# Shaping a minibinder against an alphaproteobacterial acyltransferase

Let's begin with a phenylalanine. It sits on a helical stretch of our target, an acyltransferase from Alphaproteobacteria, and a 78-residue minibinder gathers around its ring. Every structure and outcome here is computed rather than measured.

The target sequence: MKSLARKILGGGPVRAVTLFICGLLYNVGRLASYCRARALFPGSDLVCHWSSEIKCPQNITLGKRVIIGSQCTIGAVAPVYLGDDVLLSKNVFIDTGTADISTPVPYAKLSKPIRIEDGVWIGAGAMIMAGVTIGRNSIVAAGTIVRKSVPADSFVTSERPRVQPFRA

The starting binder: SDYYDGDEDEFMQSLDQIDDVIDLLKDSDPEYAKALKKASKEIKKYVKKYSNNVDNAMFITFAITVLQLLVLEFLLKQ

In silico complex, binder last:
Amino acid sequence: MKSLARKILGGGPVRAVTLFICGLLYNVGRLASYCRARALFPGSDLVCHWSSEIKCPQNITLGKRVIIGSQCTIGAVAPVYLGDDVLLSKNVFIDTGTADISTPVPYAKLSKPIRIEDGVWIGAGAMIMAGVTIGRNSIVAAGTIVRKSVPADSFVTSERPRVQPFRA
Amino acid sequence: SDYYDGDEDEFMQSLDQIDDVIDLLKDSDPEYAKALKKASKEIKKYVKKYSNNVDNAMFITFAITVLQLLVLEFLLKQ
């Protein structure tokens, strides 16, 4: 131990051992991701980061070559359909749950299906609201909240940020 | 063209980091270090040839993790 400690404290070894340990942890996480994806969706080729929350996986229908990034949430109380070649970037929220605001308080719970058609790319931090369909080959820009269905071949964005001087 | 090009670079980086630690340990058991380096080199060949789909990426990740655990055991025995 003391001989190894002396070698590590020489500067270069601290970096090498640190990166090696982080690399091991990263690869364990990759294995957990692969195993969980196969456990939740037997027979699929899903790539899903282990940090993503999948609620009601029995209500999720997957195409081929679907990728779900890190820290996504998919709440599939009603059906969720992810087509072929769908890519969910990190921090994407897909939640079928909503409330029926036509009822008196406390509002009745309501769930509406979500469909993400083939070839759709959903940018980081985007939210897809209950009942929305995103048409094939569309792109949802990062941070966009999609409240209404989108036709095929669309580019969905939010309003550009306002940039104003702060320090005159 | 490989859809998983970023995965190839990550696998190669992991193996290079493994090699760096093996080099730190080679004086304590040169023959074992040589065997571990040979294993790293063989995995690198596999990465370059077969890293283009999810099943191969899973197998490669498992092989690298096994090598990492062997190198970790070697490190801890010092």
């Amino acid at each position: 131990m003391k001989s190894l400690a002396r070698k590590i404290l020489g500067g270069g070894p601290v970096r090498a051992v640190t990166l090696f340990i982080c690399g091991l942890l990263y690869n364990v996480g990759r294995l957990a991701s692969y195993c969980r994806a196969r456990a939740l969706f037997p027979g699929s080729d899903l790539v899903c980061h282990w940090s993503s929350e999948i609620k009601c996986p029995q209500n999720i229908t997957l195409g081929k070559r679907v990728i779900i990034g890190s820290q996504c949430t998919i709440g599939a109380v009603a059906p969720v359909y992810l087509g072929d070649d769908v890519l969910l970037s990190k921090n994407v929220f897909i939640d079928t749950g909503t409330a029926d605001i036509s009822t008196p308080v406390p509002y009745a719970k309501l769930s509406k299906p979500i469909r993400i058609e083939d070839g759709v790319w959903i940018g980081a931090g985007a939210m897809i609201m209950a009942g929305v369909t995103i048409g094939r080959n569309s792109i949802v820009a990062a941070g966009t909240i999609v409240r209404k269905s989108v036709p095929a071949d669309s580019f969905v964005t939010s309003e550009r940020p306002r940039v104003q001087p702060f320090r005159a | 063209s490989d859809y998983y090009d970023g995965d190839e670079d990550e696998f190669m980086q992991s193996l290079d980091q493994i090699d760096d630690v093996i080099d730190l340990l080679k004086d304590s058991d040169p023959e074992y270090a040589k065997a571990l380096k040979k294993a790293s080199k063989e995995i690198k060949k596999y990465v370059k040839k077969y890293s283009n789909n999810v099943d191969n990426a899973m197998f490669i990740t498992f092989a690298i993790t096994v090598l990492q655990l062997l190198v970790l055991e070697f490190l801890l025995k010092q």

That phenylalanine is the target's F20, cradled by binder helices 1 and 3. Further along, the target offers polar N27 and charged R30. Every swap is in the binder, and we compare each design with the baseline, the best so far.

## Q17M+L75Y

For binding to the target, Q17M+L75Y is predicted to be detrimental. In helix 1, methionine rests on target L19, as glutamine did. In helix 3, tyrosine keeps target V17 but trades target L4 for I8. These contacts don't explain the loss, and we keep the starting binder.

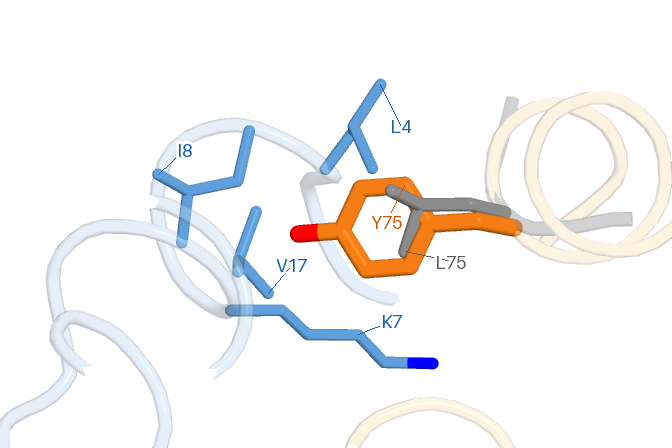
L75Y beside target L4, K7, I8 and V17, with the old side chain gray, the new one orange and target residues blue. Only one of the repeated predictions is pictured each time, with dashes for its possible hydrogen bonds; the text follows the consensus of the predictions, so the two can differ.

## E10M+T65V

Predicted affinity following E10M+T65V increases. M10, in helix 1, still leans on target Y26 but gives up glutamate's hydrogen bond to it and the salt bridge to target R30. V65, in helix 3, shifts from target L31 to N27 and V28, while binder F62 picks up L31. Replacing a hydroxyl with a methyl may suit this largely greasy patch, though we can't separate the swaps. Both enter the baseline.

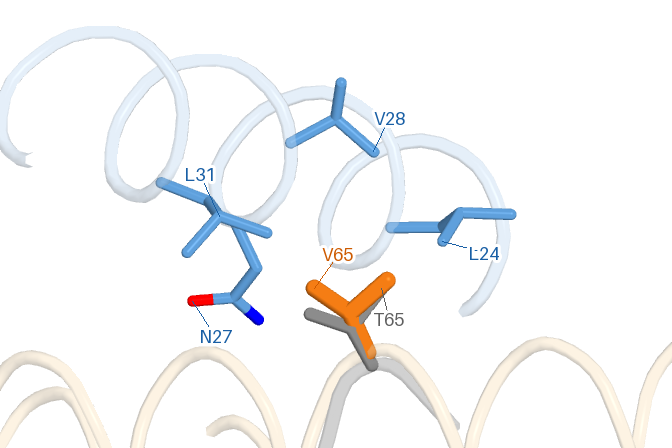
T65V with target L24, N27, V28 and L31.

## D2F+T61V

The binding outlook for D2F+T61V is likely neutral. Phenylalanine in the N-terminal loop loses aspartate's contact with target I67. Valine in helix 3 keeps threonine's neighbors, target R30, L31 and Y34, and adds N27, so the hydroxyl seems dispensable. We adopt neither swap.

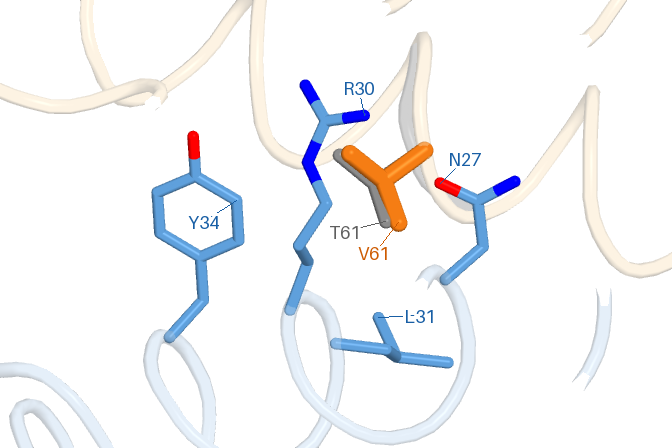
T61V among target N27, R30, L31 and Y34.

## L25E+V65E

Placed in the baseline, L25E+V65E shifts predicted binding sharply for the worse. Helix 1 position 25, previously without a steady partner, gains a salt bridge to target K7. E65 hydrogen-bonds to target N27 and touches L31, but leaves V28. Binder S14, F62 and L69 all lose contacts. Burying a carboxylate at 65 plausibly costs more than the new bonds repay. The baseline stands.

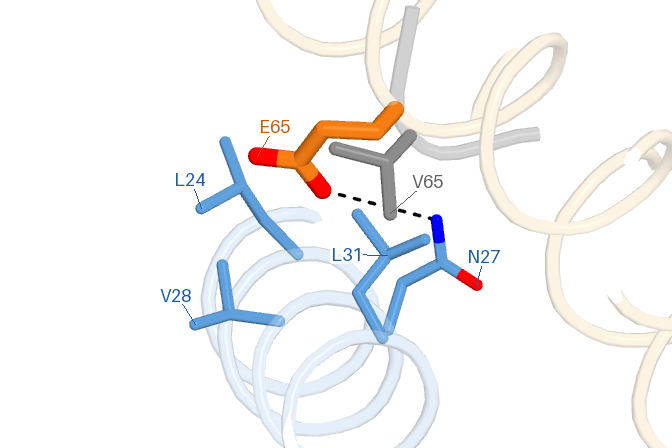
V65E with target L24, N27, V28 and L31.

## Y3F+F11L

Y3F+F11L produces equivalent binding in the model. Without its hydroxyl, loop residue 3 no longer holds target H49. In helix 1, leucine lies against target R30 as phenylalanine did, suggesting that this contact needs no ring. Neither swap stays.

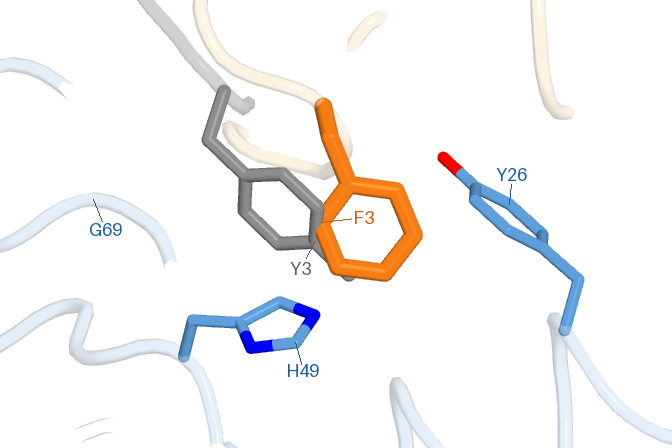
Y3F near target Y26, H49 and G69.

## L24M+A57L

For binding, L24M+A57L is predicted to be neutral. Methionine in helix 1 keeps target P13 and reaches V17. Leucine in helix 3 settles on target Y34, which alanine only grazed, but binder V54 loses target V47. The added bulk brings no net gain, so the baseline holds.

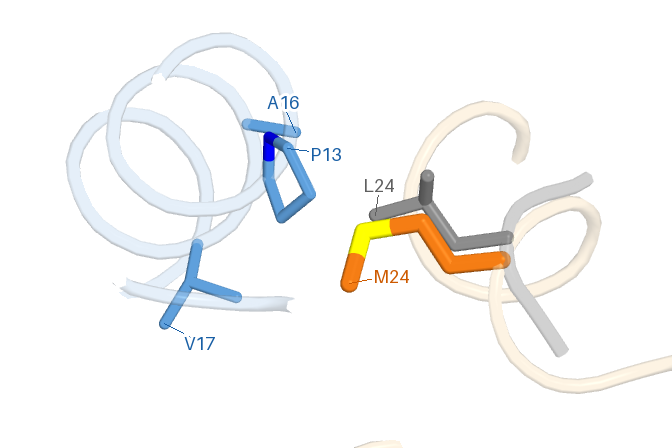
L24M beside target P13, A16 and V17.

## Y3I+L75Y

Computed affinity following Y3I+L75Y is maintained. I3 keeps target H49 and adds a backbone hydrogen bond with R30. Y75 retains target V17 and now lies against K7, hydrogen-bonding to its backbone. This hints that Q17M caused the earlier loss, although the baseline has changed since. We carry neither forward.

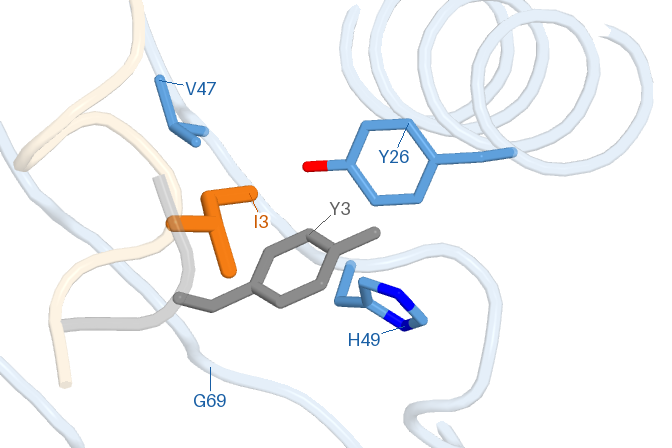
Y3I near target Y26, V47, H49 and G69.

## I18L+Q68Y

The outlook for I18L+Q68Y is likely neutral. Leucine in helix 1 meets target F20, like isoleucine before it. Tyrosine in helix 3 keeps glutamine's contacts with target F20 and L24 and extends to G23. There seems to be room for a ring, but the baseline is unchanged.

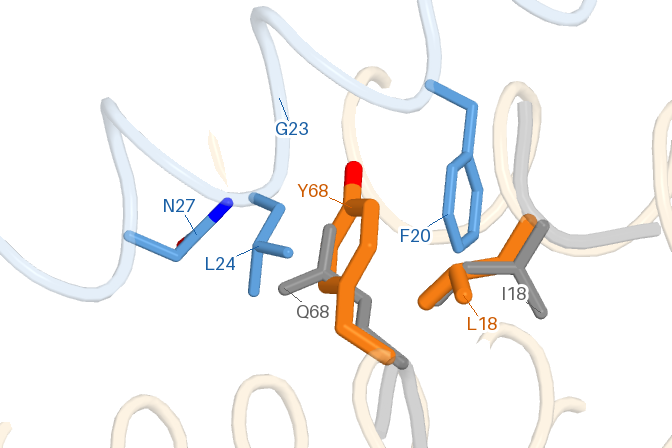
Q68Y and I18L around target F20, G23, L24 and N27.

## D7M+L72F

D7M+L72F leaves predicted binding about where it was. Methionine in the loop gives up the salt bridge to target R30, only brushing it and Y34. Phenylalanine in helix 3 takes over leucine's contact with target F20. The salt bridge appears expendable, and we keep the baseline.

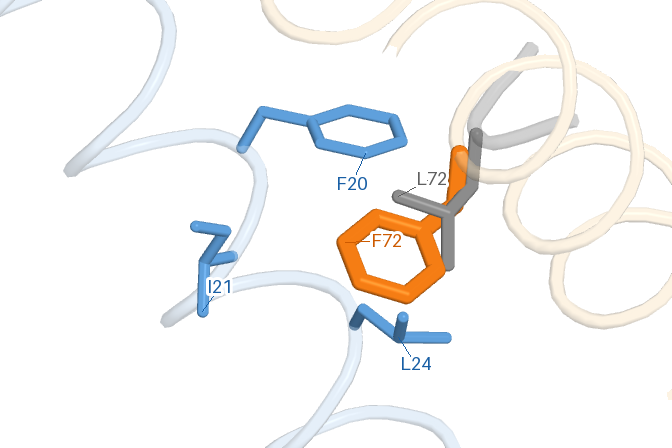
L72F beside target F20, I21 and L24.

## Q17H+L72Q

Q17H+L72Q produces looser binding in the model. The partners are unchanged: target L19 for position 17, and F20 for 72. A polar amide probably suits that ring less than leucine or phenylalanine does, though histidine may share the blame. Both swaps are dropped.

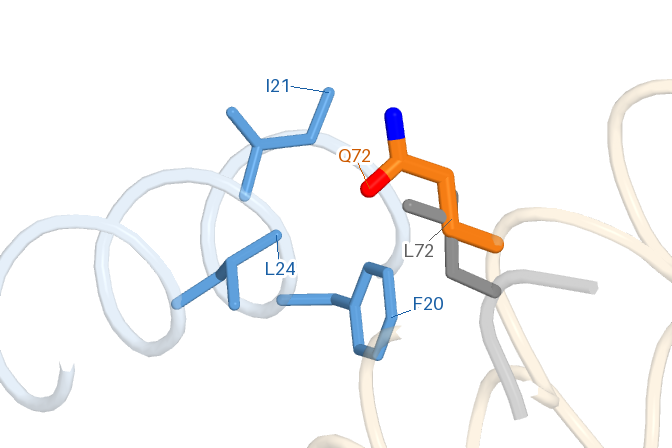
L72Q beside target F20, I21 and L24.

## Y3Q+Q68L

For binding, Y3Q+Q68L is predicted to be detrimental. Q3 leaves target H49 and merely skims R65. L68 keeps target F20 and L24 and adds N27, but neighboring binder L69 loses target L24. Either swap could be responsible, and neither is kept.

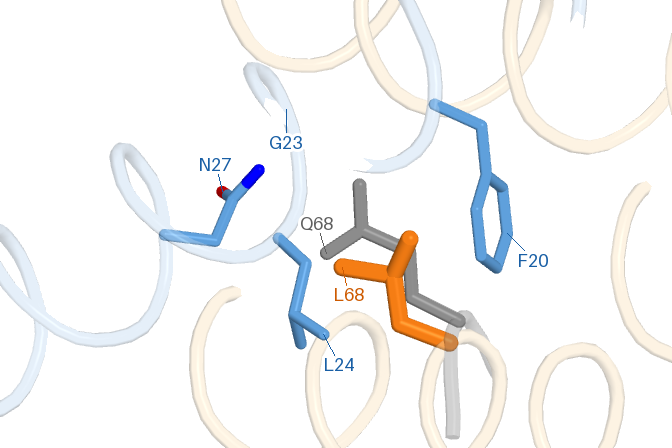
Q68L with target F20, G23, L24 and N27.

## Y3W+F62Y

Predicted affinity following Y3W+F62Y holds steady. Tryptophan spreads beyond target H49 to Y26, R30, S33 and V47, with a backbone hydrogen bond to R30. In helix 3, Y62 stays on target L31. Notice that a broader footprint need not improve the prediction. The baseline remains.

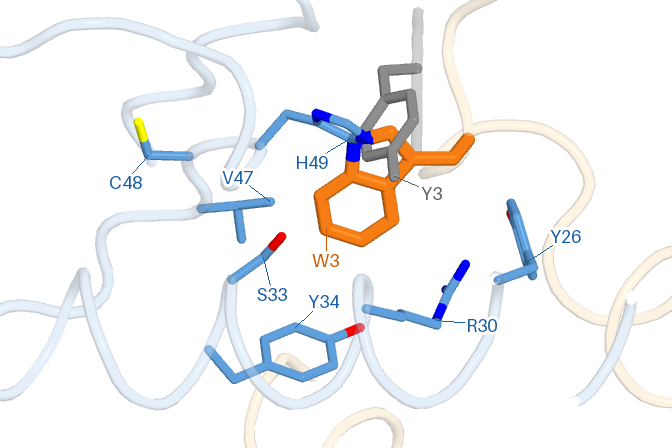
Y3W among target Y26, R30, S33, Y34, V47, C48 and H49.

## D5K+M10D

The binding outlook for D5K+M10D is likely positive. Lysine in the loop just grazes target I67, where aspartate had no steady partner. D10 gives up methionine's packing against target Y26, only lightly touching it and R30. Binder Y3 gains target G69. These slim contacts don't explain the gain, though an acid near R30 might help. Both swaps join the baseline.

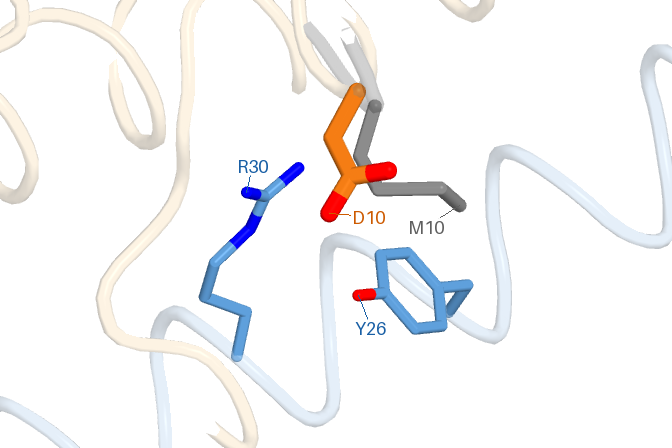
M10D near target Y26 and R30.

## V54D+Q68S

V54D+Q68S shifts predicted binding unfavorably. In helix 3, valine nestles against target Y34, D45 and V47, while aspartate hardly engages them, perhaps repelled by D45. Serine still meets target F20 and L24 but loses glutamine's hydrogen bond to the backbone of G23. Both changes could hurt, and we discard them.

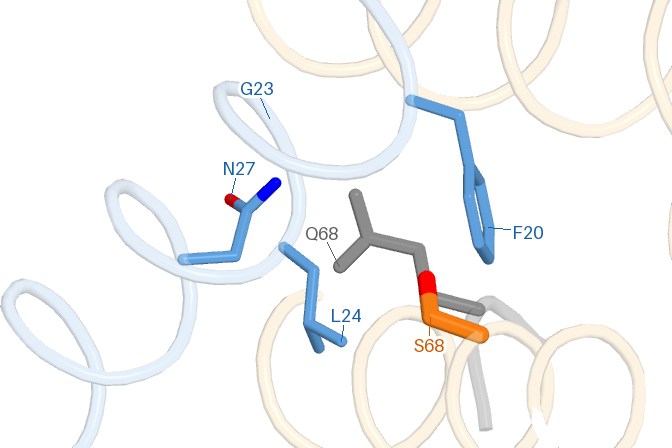
Q68S with target F20, G23, L24 and N27.

## I64L+L72F

I64L+L72F produces equivalent computed binding. Helix 3 position 64 only brushes target N27 with either side chain. F72 again matches leucine against target F20, and binder Q68 gains a hydrogen bond to target N27. We leave the baseline alone.

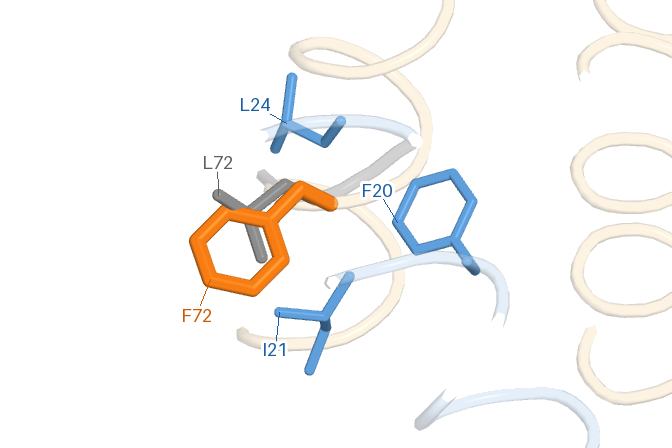
L72F beside target F20, I21 and L24.

## What this target wants

The best design carries D5K+E10D+T65V. It is predicted to bind better than the start, with a confidently modelled interface.

Its sequence: SDYYKGDEDDFMQSLDQIDDVIDLLKDSDPEYAKALKKASKEIKKYVKKYSNNVDNAMFITFAIVVLQLLVLEFLLKQ

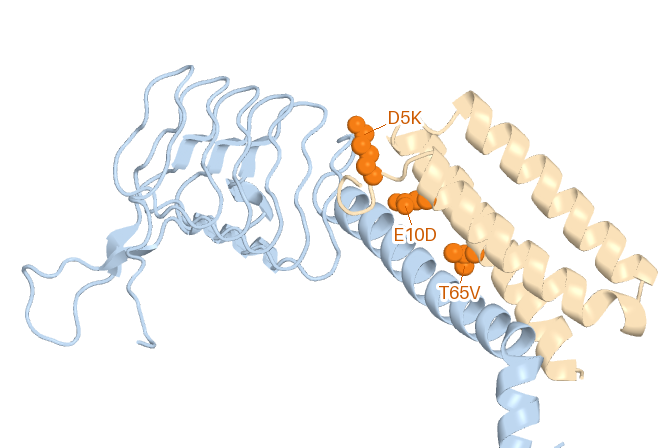
The whole final complex, with the target pale blue, the binder pale orange and side chains that differ from the start as orange spheres.

The predictions favor a nonpolar cradle for target F20, built from binder I18, V21, V71 and L72, with phenylalanine tolerated at 72. Alongside it, position 68 does well with glutamine or tyrosine, both long with polar tips. Binder T61, F62, V65 and L69 cover the target helix from L24 to L31, and small, nonpolar valine appears to suit 65.

Toward one end, binder V54, A57 and M58 supply hydrophobic contact with target Y34, while D55 pairs with target R38. Binder Y3 and Y4 lay their rings on the target's loops, and other large hydrophobes are tolerated at 3. Salt bridges to target R30 look optional.

With the caution that every swap comes paired with another, the predictions favor keeping binder Q17 and avoiding acids at 54 and especially 65, glutamine at 3 or 72, and leucine or serine at 68.